# Mutating a minibinder against an ASCH domain-containing protein

The target is an ASCH domain-containing protein from Catellatospora methionotrophica.

Target sequence: MHRMRLRPRWFDLLTTGHKTVEIRLHDERRAAVRLGDSITFSNTDTRQQTVAEVIGLRRFASFAAALDAIPTAAVAGPGADRATAEAELTATYSPADEAHHGVLAITMQVAAQMHPLS

Starting binder sequence: MELNFPPYFITPKSPEARRKALEKAKDYFEEWEKVREEYPEYDESFLAADPEGNVYIVLRKGNSYLVLA

Predicted starting complex, target first:
Amino acid sequence: MHRMRLRPRWFDLLTTGHKTVEIRLHDERRAAVRLGDSITFSNTDTRQQTVAEVIGLRRFASFAAALDAIPTAAVAGPGADRATAEAELTATYSPADEAHHGVLAITMQVAAQMHPLS
Amino acid sequence: MELNFPPYFITPKSPEARRKALEKAKDYFEEWEKVREEYPEYDESFLAADPEGNVYIVLRKGNSYLVLA
Repeated sequence: MHRMRLRPRWFDLLTTGHKTVEIRLHDERRAAVRLGDSITFSNTDTRQQTVAEVIGLRRFASFAAALDAIPTAAVAGPGADRATAEAELTATYSPADEAHHGVLAITMQVAAQMHPLS
Repeated sequence: MELNFPPYFITPKSPEARRKALEKAKDYFEEWEKVREEYPEYDESFLAADPEGNVYIVLRKGNSYLVLA
């Protein structure tokens, strides 16, 4: 059972389907995340929960490398600025932890919503 | 059939192929963990699945990809 918290803005982007990628340190807790697992996300303010299925895992050496490879809109929503998104991530995680653990990008599909069929 | 590249792990063509890919991904997870030690020069590593549910470990350095069986 994986549980993660998201601030309200990121939580809302996840539930609306704009945010499909979550980027975290590849620490011990994230190292347990496997393809096909479910993650329960909790809104830090409202405590609402959304369940997402892990459909992709990509490991990077740094947040910068992750944002080079992943569209910023997938992480932070339409119109998101790369530099702002990177600053928010690096403000959350120390450079020493980033260097020590590396970075995990989790591609997700919200289980409570049907994706548009192609 | 098509492998999405650079792939993330989805798009097997059937529920059976998806189940097969997820089961194989579990078998490859320990091997994928070792990739950082064996190939430290790569920018990215991930698991990918083809439409039939076969799983591959993929490494990227710039625009070049190395696929491990």

All structures and binding outcomes here are computational predictions, and none has been measured.

## W32->F

W32 lies in the first helix of the starting binder, which the model cannot place reliably on the target. What does a smaller aromatic ring do here?

Result: The variant ranks better and becomes the incumbent. F32 rests against target R59 and makes a backbone hydrogen bond to it. Phenylalanine probably fits where tryptophan is too bulky.

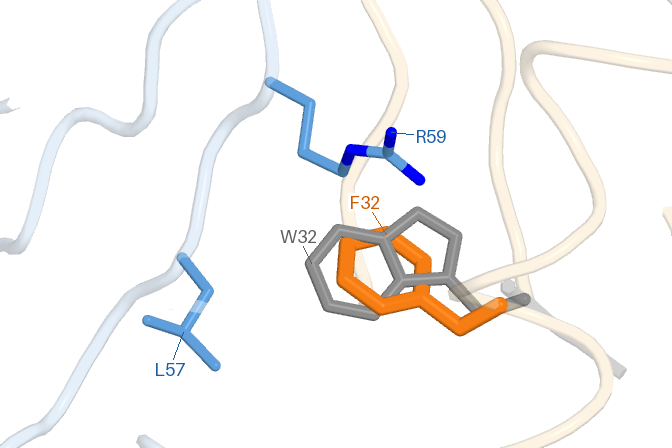
W32->F beside target L57 and R59, with the old side chain gray, the new one orange and target residues blue. Each close-up shows one of several predicted models, with close polar atoms joined by dashes; the text follows the consensus of the predictions, so the two can differ.

## Y8->W, R18->K, E33->D

Binder loop residue Y8 touches and hydrogen-bonds to target R58. In the helix, R18 forms a salt bridge with target E53, while E33 hydrogen-bonds to target H26 and R59. How do three conservative mutations fare?

Result: Computed binding goes down, and the incumbent stays. No dependable pose remains. The charges are preserved, so altered reach or hydrogen-bond geometry may be responsible, though no single mutation can be blamed.

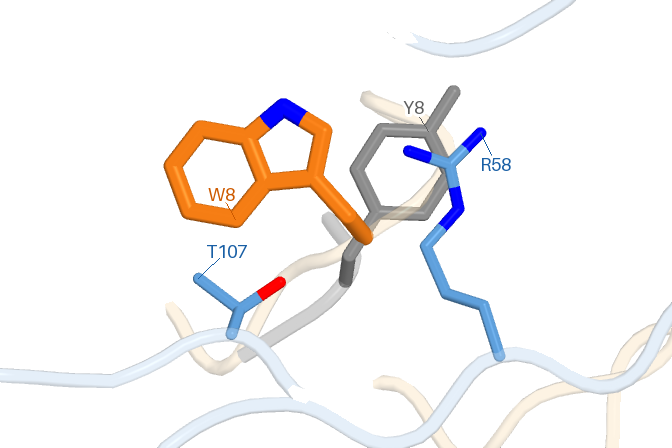
Y8->W with target R58 and T107.

## L22->F

The binder's helical L22 leans on target L35. What follows from enlarging it?

Result: The ranking is essentially unchanged, so L22 stays. F22 reaches target G36 and E53 as well as L35, but the wider contact brings no predicted benefit.

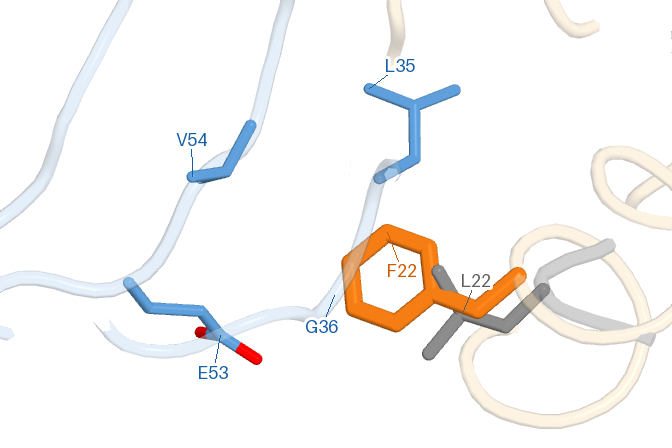
L22->F with target L35, G36, E53 and V54.

## T11->R, R36->F, S45->V

Binder T11, in a loop, has no persistent target contact. Helical R36 lies against target R59, and S45, in the first strand, pairs backbones with that same arginine. How does this combination rank?

Result: It ranks better, and all three mutations carry forward. F36 contacts target R59 and F60, V45 adds side-chain contact with R59, and R11 stays uninvolved. Elsewhere, binder F32 reaches target L57 and binder E37 forms a salt bridge with R59. Replacing a positive charge beside R59 with nonpolar surface plausibly helps, although the mutations are not tested separately.

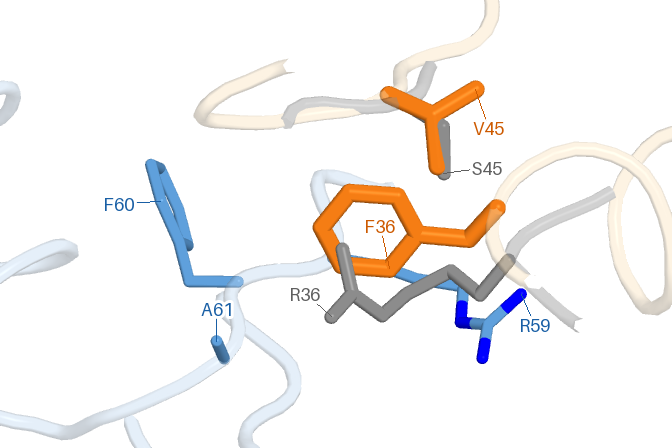
R36->F and S45->V with target R59, F60 and A61.

## F36->Q, V45->Q

Binder F36 and V45 both touch target R59, and F36 also meets target F60. What happens when both become polar?

Result: The variant is far less likely to bind, by the model, and is dropped. It has no settled pose. Glutamine probably replaces the nonpolar packing poorly at one or both positions.

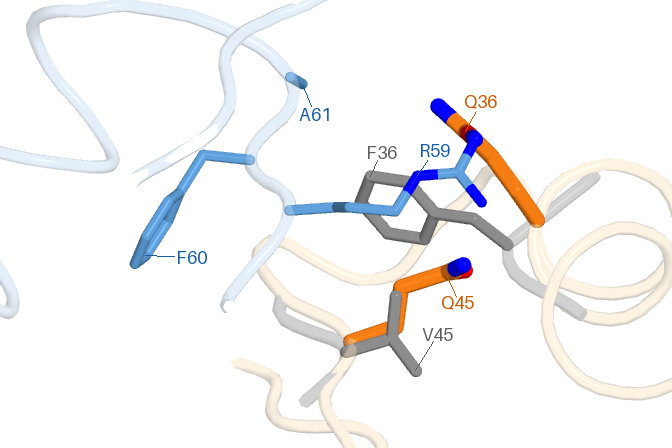
F36->Q and V45->Q with target R59, F60 and A61.

## F36->V

This mutation keeps binder position 36 hydrophobic but removes the ring lying against target R59 and F60. How does valine compare?

Result: It ranks far worse, so F36 stays. This change alone leaves the model unable to place the binder. Hydrophobicity seems insufficient without reach, since even the earlier, long arginine allowed a pose.

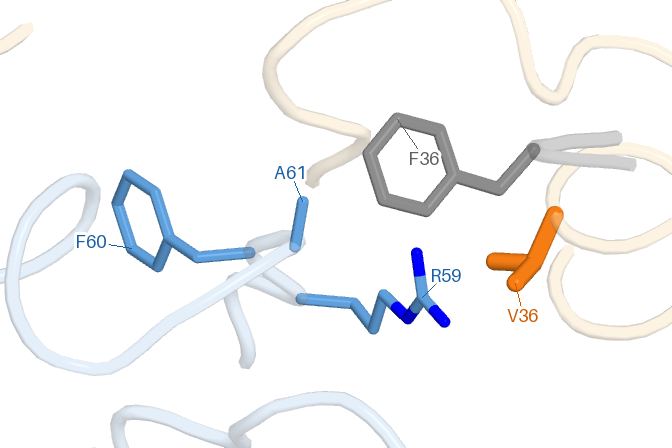
F36->V with target R59, F60 and A61.

## I10->W, R18->Y, V45->Y

Binder loop residue I10 touches target L35 and I55, R18 pairs with target E53, and V45 sits against target R59. What do aromatics at all three positions do?

Result: The variant is a poorer predicted binder and is set aside. Y45 keeps valine's contacts, but W10 misses I55 and Y18 trades the salt bridge for a hydrogen bond. Binder A25, F32 and E33 lose contacts with target L35, L57 and H26, respectively, suggesting that the rings disturb the wider fit.

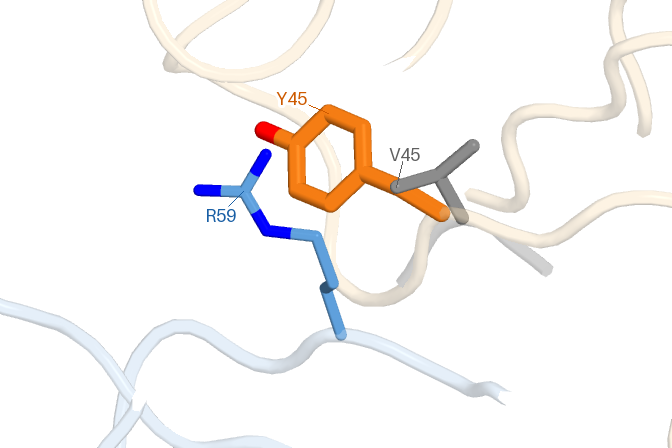
V45->Y beside target R59.

## E44->Y

E44, in the binder's first strand, forms a salt bridge with target R58 and touches target F60. What is the effect of a neutral aromatic here?

Result: Computed binding falls sharply, and E44 stays. The binder's placement becomes uncertain. Tyrosine could in principle lie against F60, but it cannot supply the negative charge that R58 appears to favor.

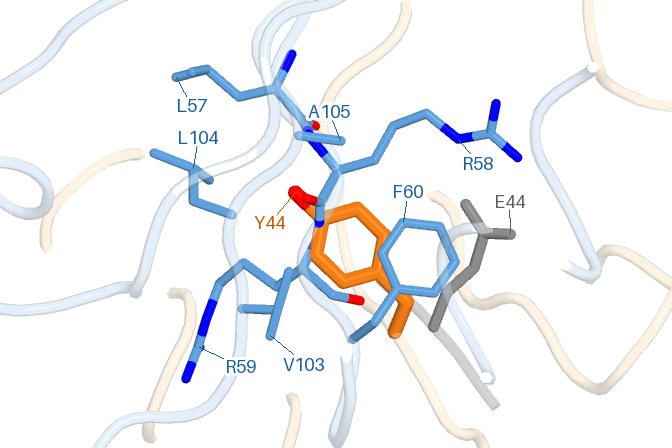
E44->Y overlaid on the incumbent's pose, with target L57, R58, R59 and F60.

## F29->V, E33->R

In the binder helix, F29 contacts target A31 and R34, while E33 hydrogen-bonds to target H26 and R59. How does shrinking one and reversing the other's charge turn out?

Result: The pair is expected to reduce affinity greatly and is discarded. No reliable pose emerges. Valine may be too short to reach R34, and arginine may be repelled by R59; either could explain the loss.

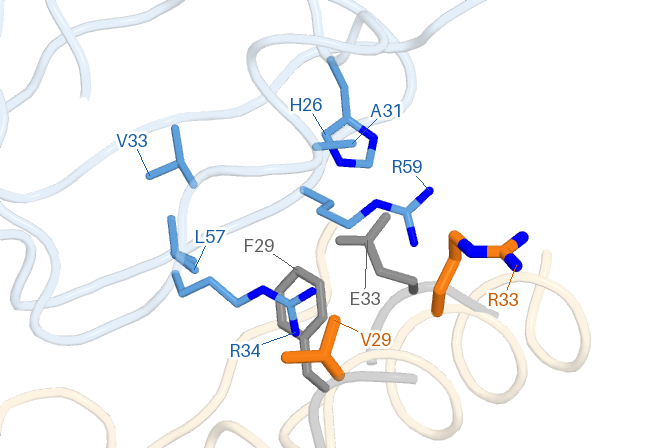
F29->V and E33->R overlaid on the incumbent's pose, with target H26, A31, R34 and R59.

## E44->R

Binder E44 bridges to target R58 and lies against target F60. What does a long, positive side chain do in its place?

Result: The variant ranks far worse, leaving the incumbent in place. Again the model finds no convincing arrangement. An attraction to R58 presumably becomes a repulsion, consistent with the tyrosine variant's evidence that charge matters here.

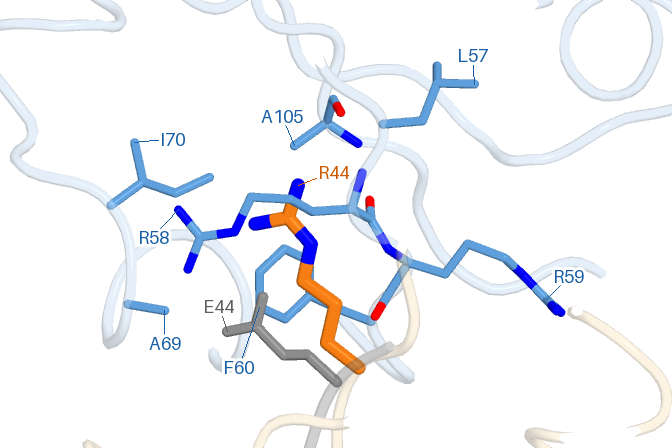
E44->R overlaid on the incumbent's pose, with target R58, R59 and F60.

## F29->Y, L47->I

Binder F29 lies against target A31 and R34, and strand residue L47 touches target L35. What comes of adding a hydroxyl to one and moving the other's branch point?

Result: Computed binding rises greatly, giving a new incumbent. Y29 keeps R34, lets go of A31 and hydrogen-bonds to the backbone of L35. I47 keeps L35 and gains a backbone hydrogen bond with target L57, perhaps because isoleucine favors strand geometry. Together these bonds seem to outweigh losing binder A25's contact with L35 and binder E37's salt bridge with target R59.

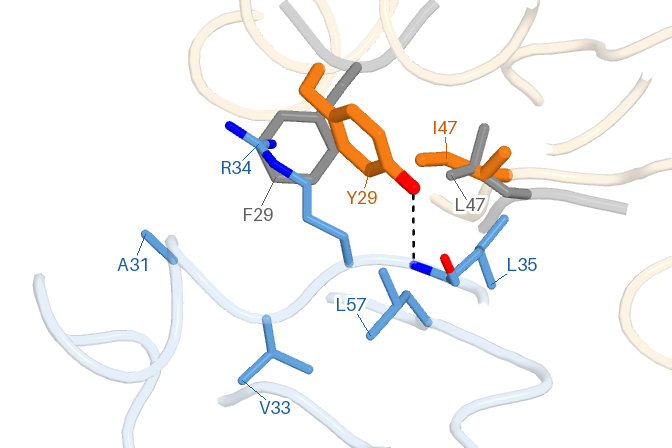
F29->Y and L47->I with target A31, R34, L35 and L57.

## E44->Q, V45->G

Binder E44 pairs with target R58 and touches target F60, while V45 bonds backbone to backbone with target R59. What follows from removing the first one's charge and the second one's side chain?

Result: The variant ranks worse and is not kept. Q44 retains F60 but only hydrogen-bonds to R58, and G45 keeps the backbone bond. Binder F32 loses target L57, and binder F32 and E33 lose their backbone bonds to R59. Binder E33 gains a salt bridge with R59 and D43 a backbone bond with target A61, but these apparently cannot offset weaker charge pairing and a more flexible strand.

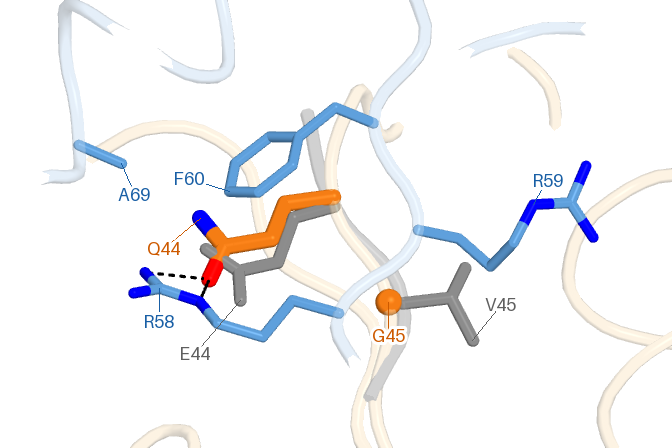
E44->Q and V45->G with target R58, R59 and F60.

## Y29->F, K34->Q, F46->Y

Binder Y29 touches target R34 and hydrogen-bonds to the backbone of target L35. Helical K34 only grazes target R59, and strand residue F46 rests on target R58. How do these mutations fare together?

Result: The model makes this variant less likely to bind, so the incumbent holds. Q34 and Y46 behave like their predecessors, while F29 keeps R34 but loses the hydrogen bond. Binder L22 also loses target G36. The missing hydroxyl at position 29 is the likeliest cause, though it is not isolated.

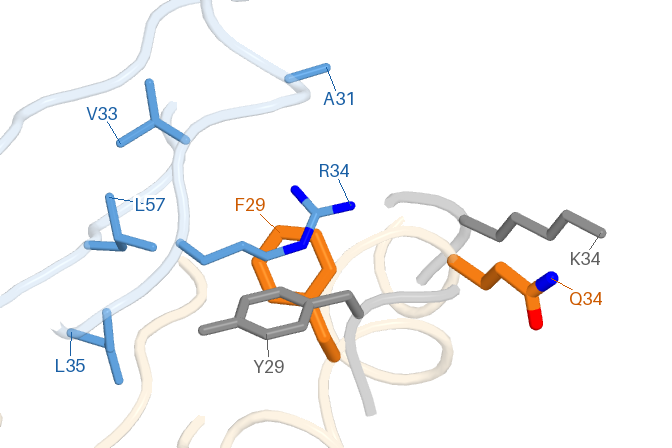
Y29->F and K34->Q with target A31, R34, L35 and L57.

## R11->I, L22->A, R60->A

Binder R11 has no lasting target contact, L22 touches target L35 and G36, and R60, in the second strand, brushes target F60 and A69. What do smaller, nonpolar side chains do?

Result: Computed binding stays about level, and the incumbent is retained. I11 meets target I55 and T107, A22 keeps only L35, and A60 makes no regular contact. Binder R18 gains target I55 and Q109, and binder Y29 gains target L57. Gains and losses may cancel, or these positions may matter little.

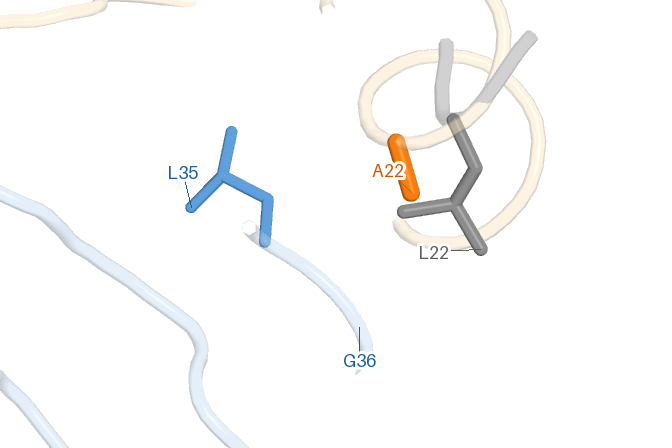
L22->A with target L35 and G36.

## P7->N, I10->L

In the incumbent, neither of the binder loop residues P7 and I10 holds a consistent target contact. How does changing both affect the prediction?

Result: The variant is a better predicted binder and becomes the incumbent. N7 stays uninvolved, but L10 nestles against target L35 and I55 and forms a backbone hydrogen bond with I55. Binder L22 loses target G36. Leucine's shape, the freedom gained by removing proline, or both may let the loop settle.

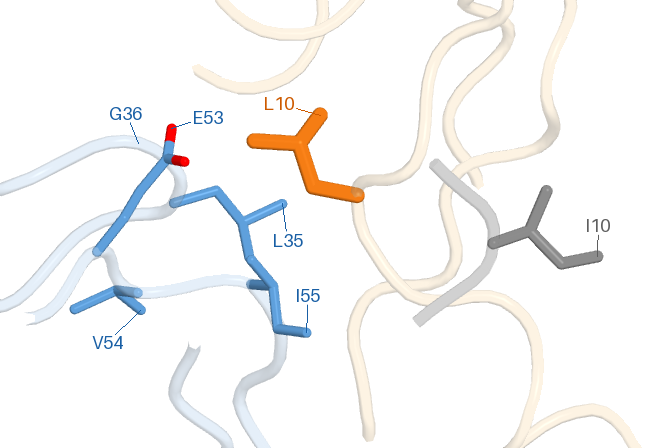
I10->L with the old binder overlaid on the new pose, near target L35, G36, E53 and I55.

## F46->L

Binder F46 lies against target R58. What happens when leucine replaces its ring?

Result: The variant ranks about the same, so F46 stays. L46 still contacts R58, and binder I47 additionally touches target L57. Nonpolar bulk seems sufficient here.

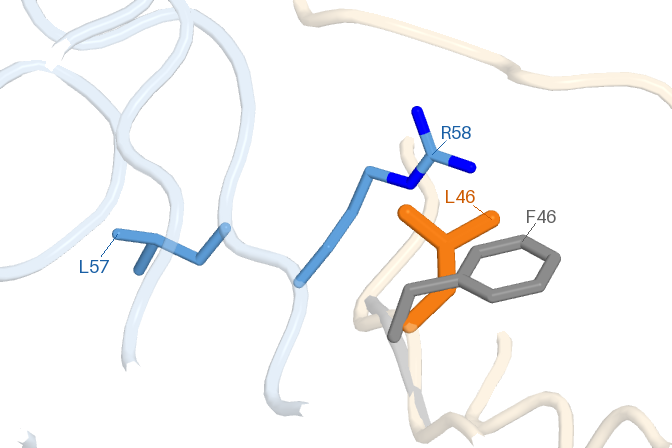
F46->L with target L57 and R58.

## The final design

The best design carries P7->N, I10->L, T11->R, F29->Y, W32->F, R36->F, S45->V and L47->I. It ranks far better than the start, and the model is confident of its interface.

Final binder sequence: MELNFPNYFLRPKSPEARRKALEKAKDYYEEFEKVFEEYPEYDEVFIAADPEGNVYIVLRKGNSYLVLA

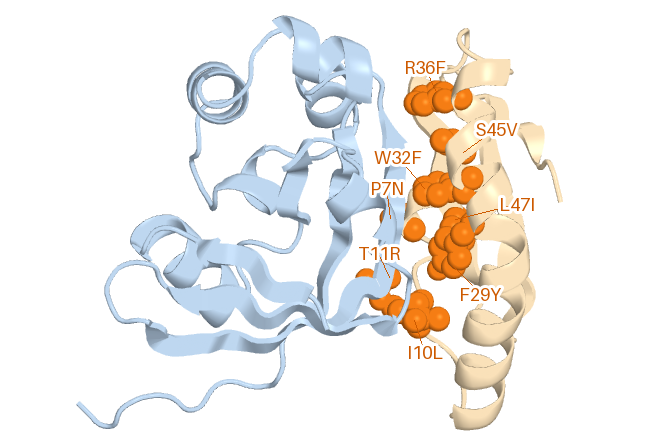
The final complex, with the target pale blue, the binder pale orange and side chains that differ from the start as orange spheres.

## What this target wants

The predictions favor a binder that pairs backbones with the target strand running from I55 to R59, through binder L10, I47 and V45. Nonpolar side chains surround that pairing: binder F9 covers target I55, G56 and T107, while L10, L22 and I47 meet target L35. Phenylalanines at binder positions 32 and 36 cover target L57, R59 and F60.

The favored polar contacts are binder E44 with target R58, R18 with target E53, E33 with target H26, and Y29 with the backbone of target L35. Single mutations directly support F32, F36 and E44; the other preferences rest on combined mutations or modelled contacts. Binder positions 22 and 46 tolerate either leucine or phenylalanine.

The predictions argue against tryptophan at binder position 32, a short side chain at 36, and losing or reversing the negative charge at 44. They also disfavor making 36 and 45 polar together, or crowding 10, 18 and 45 with aromatics at once.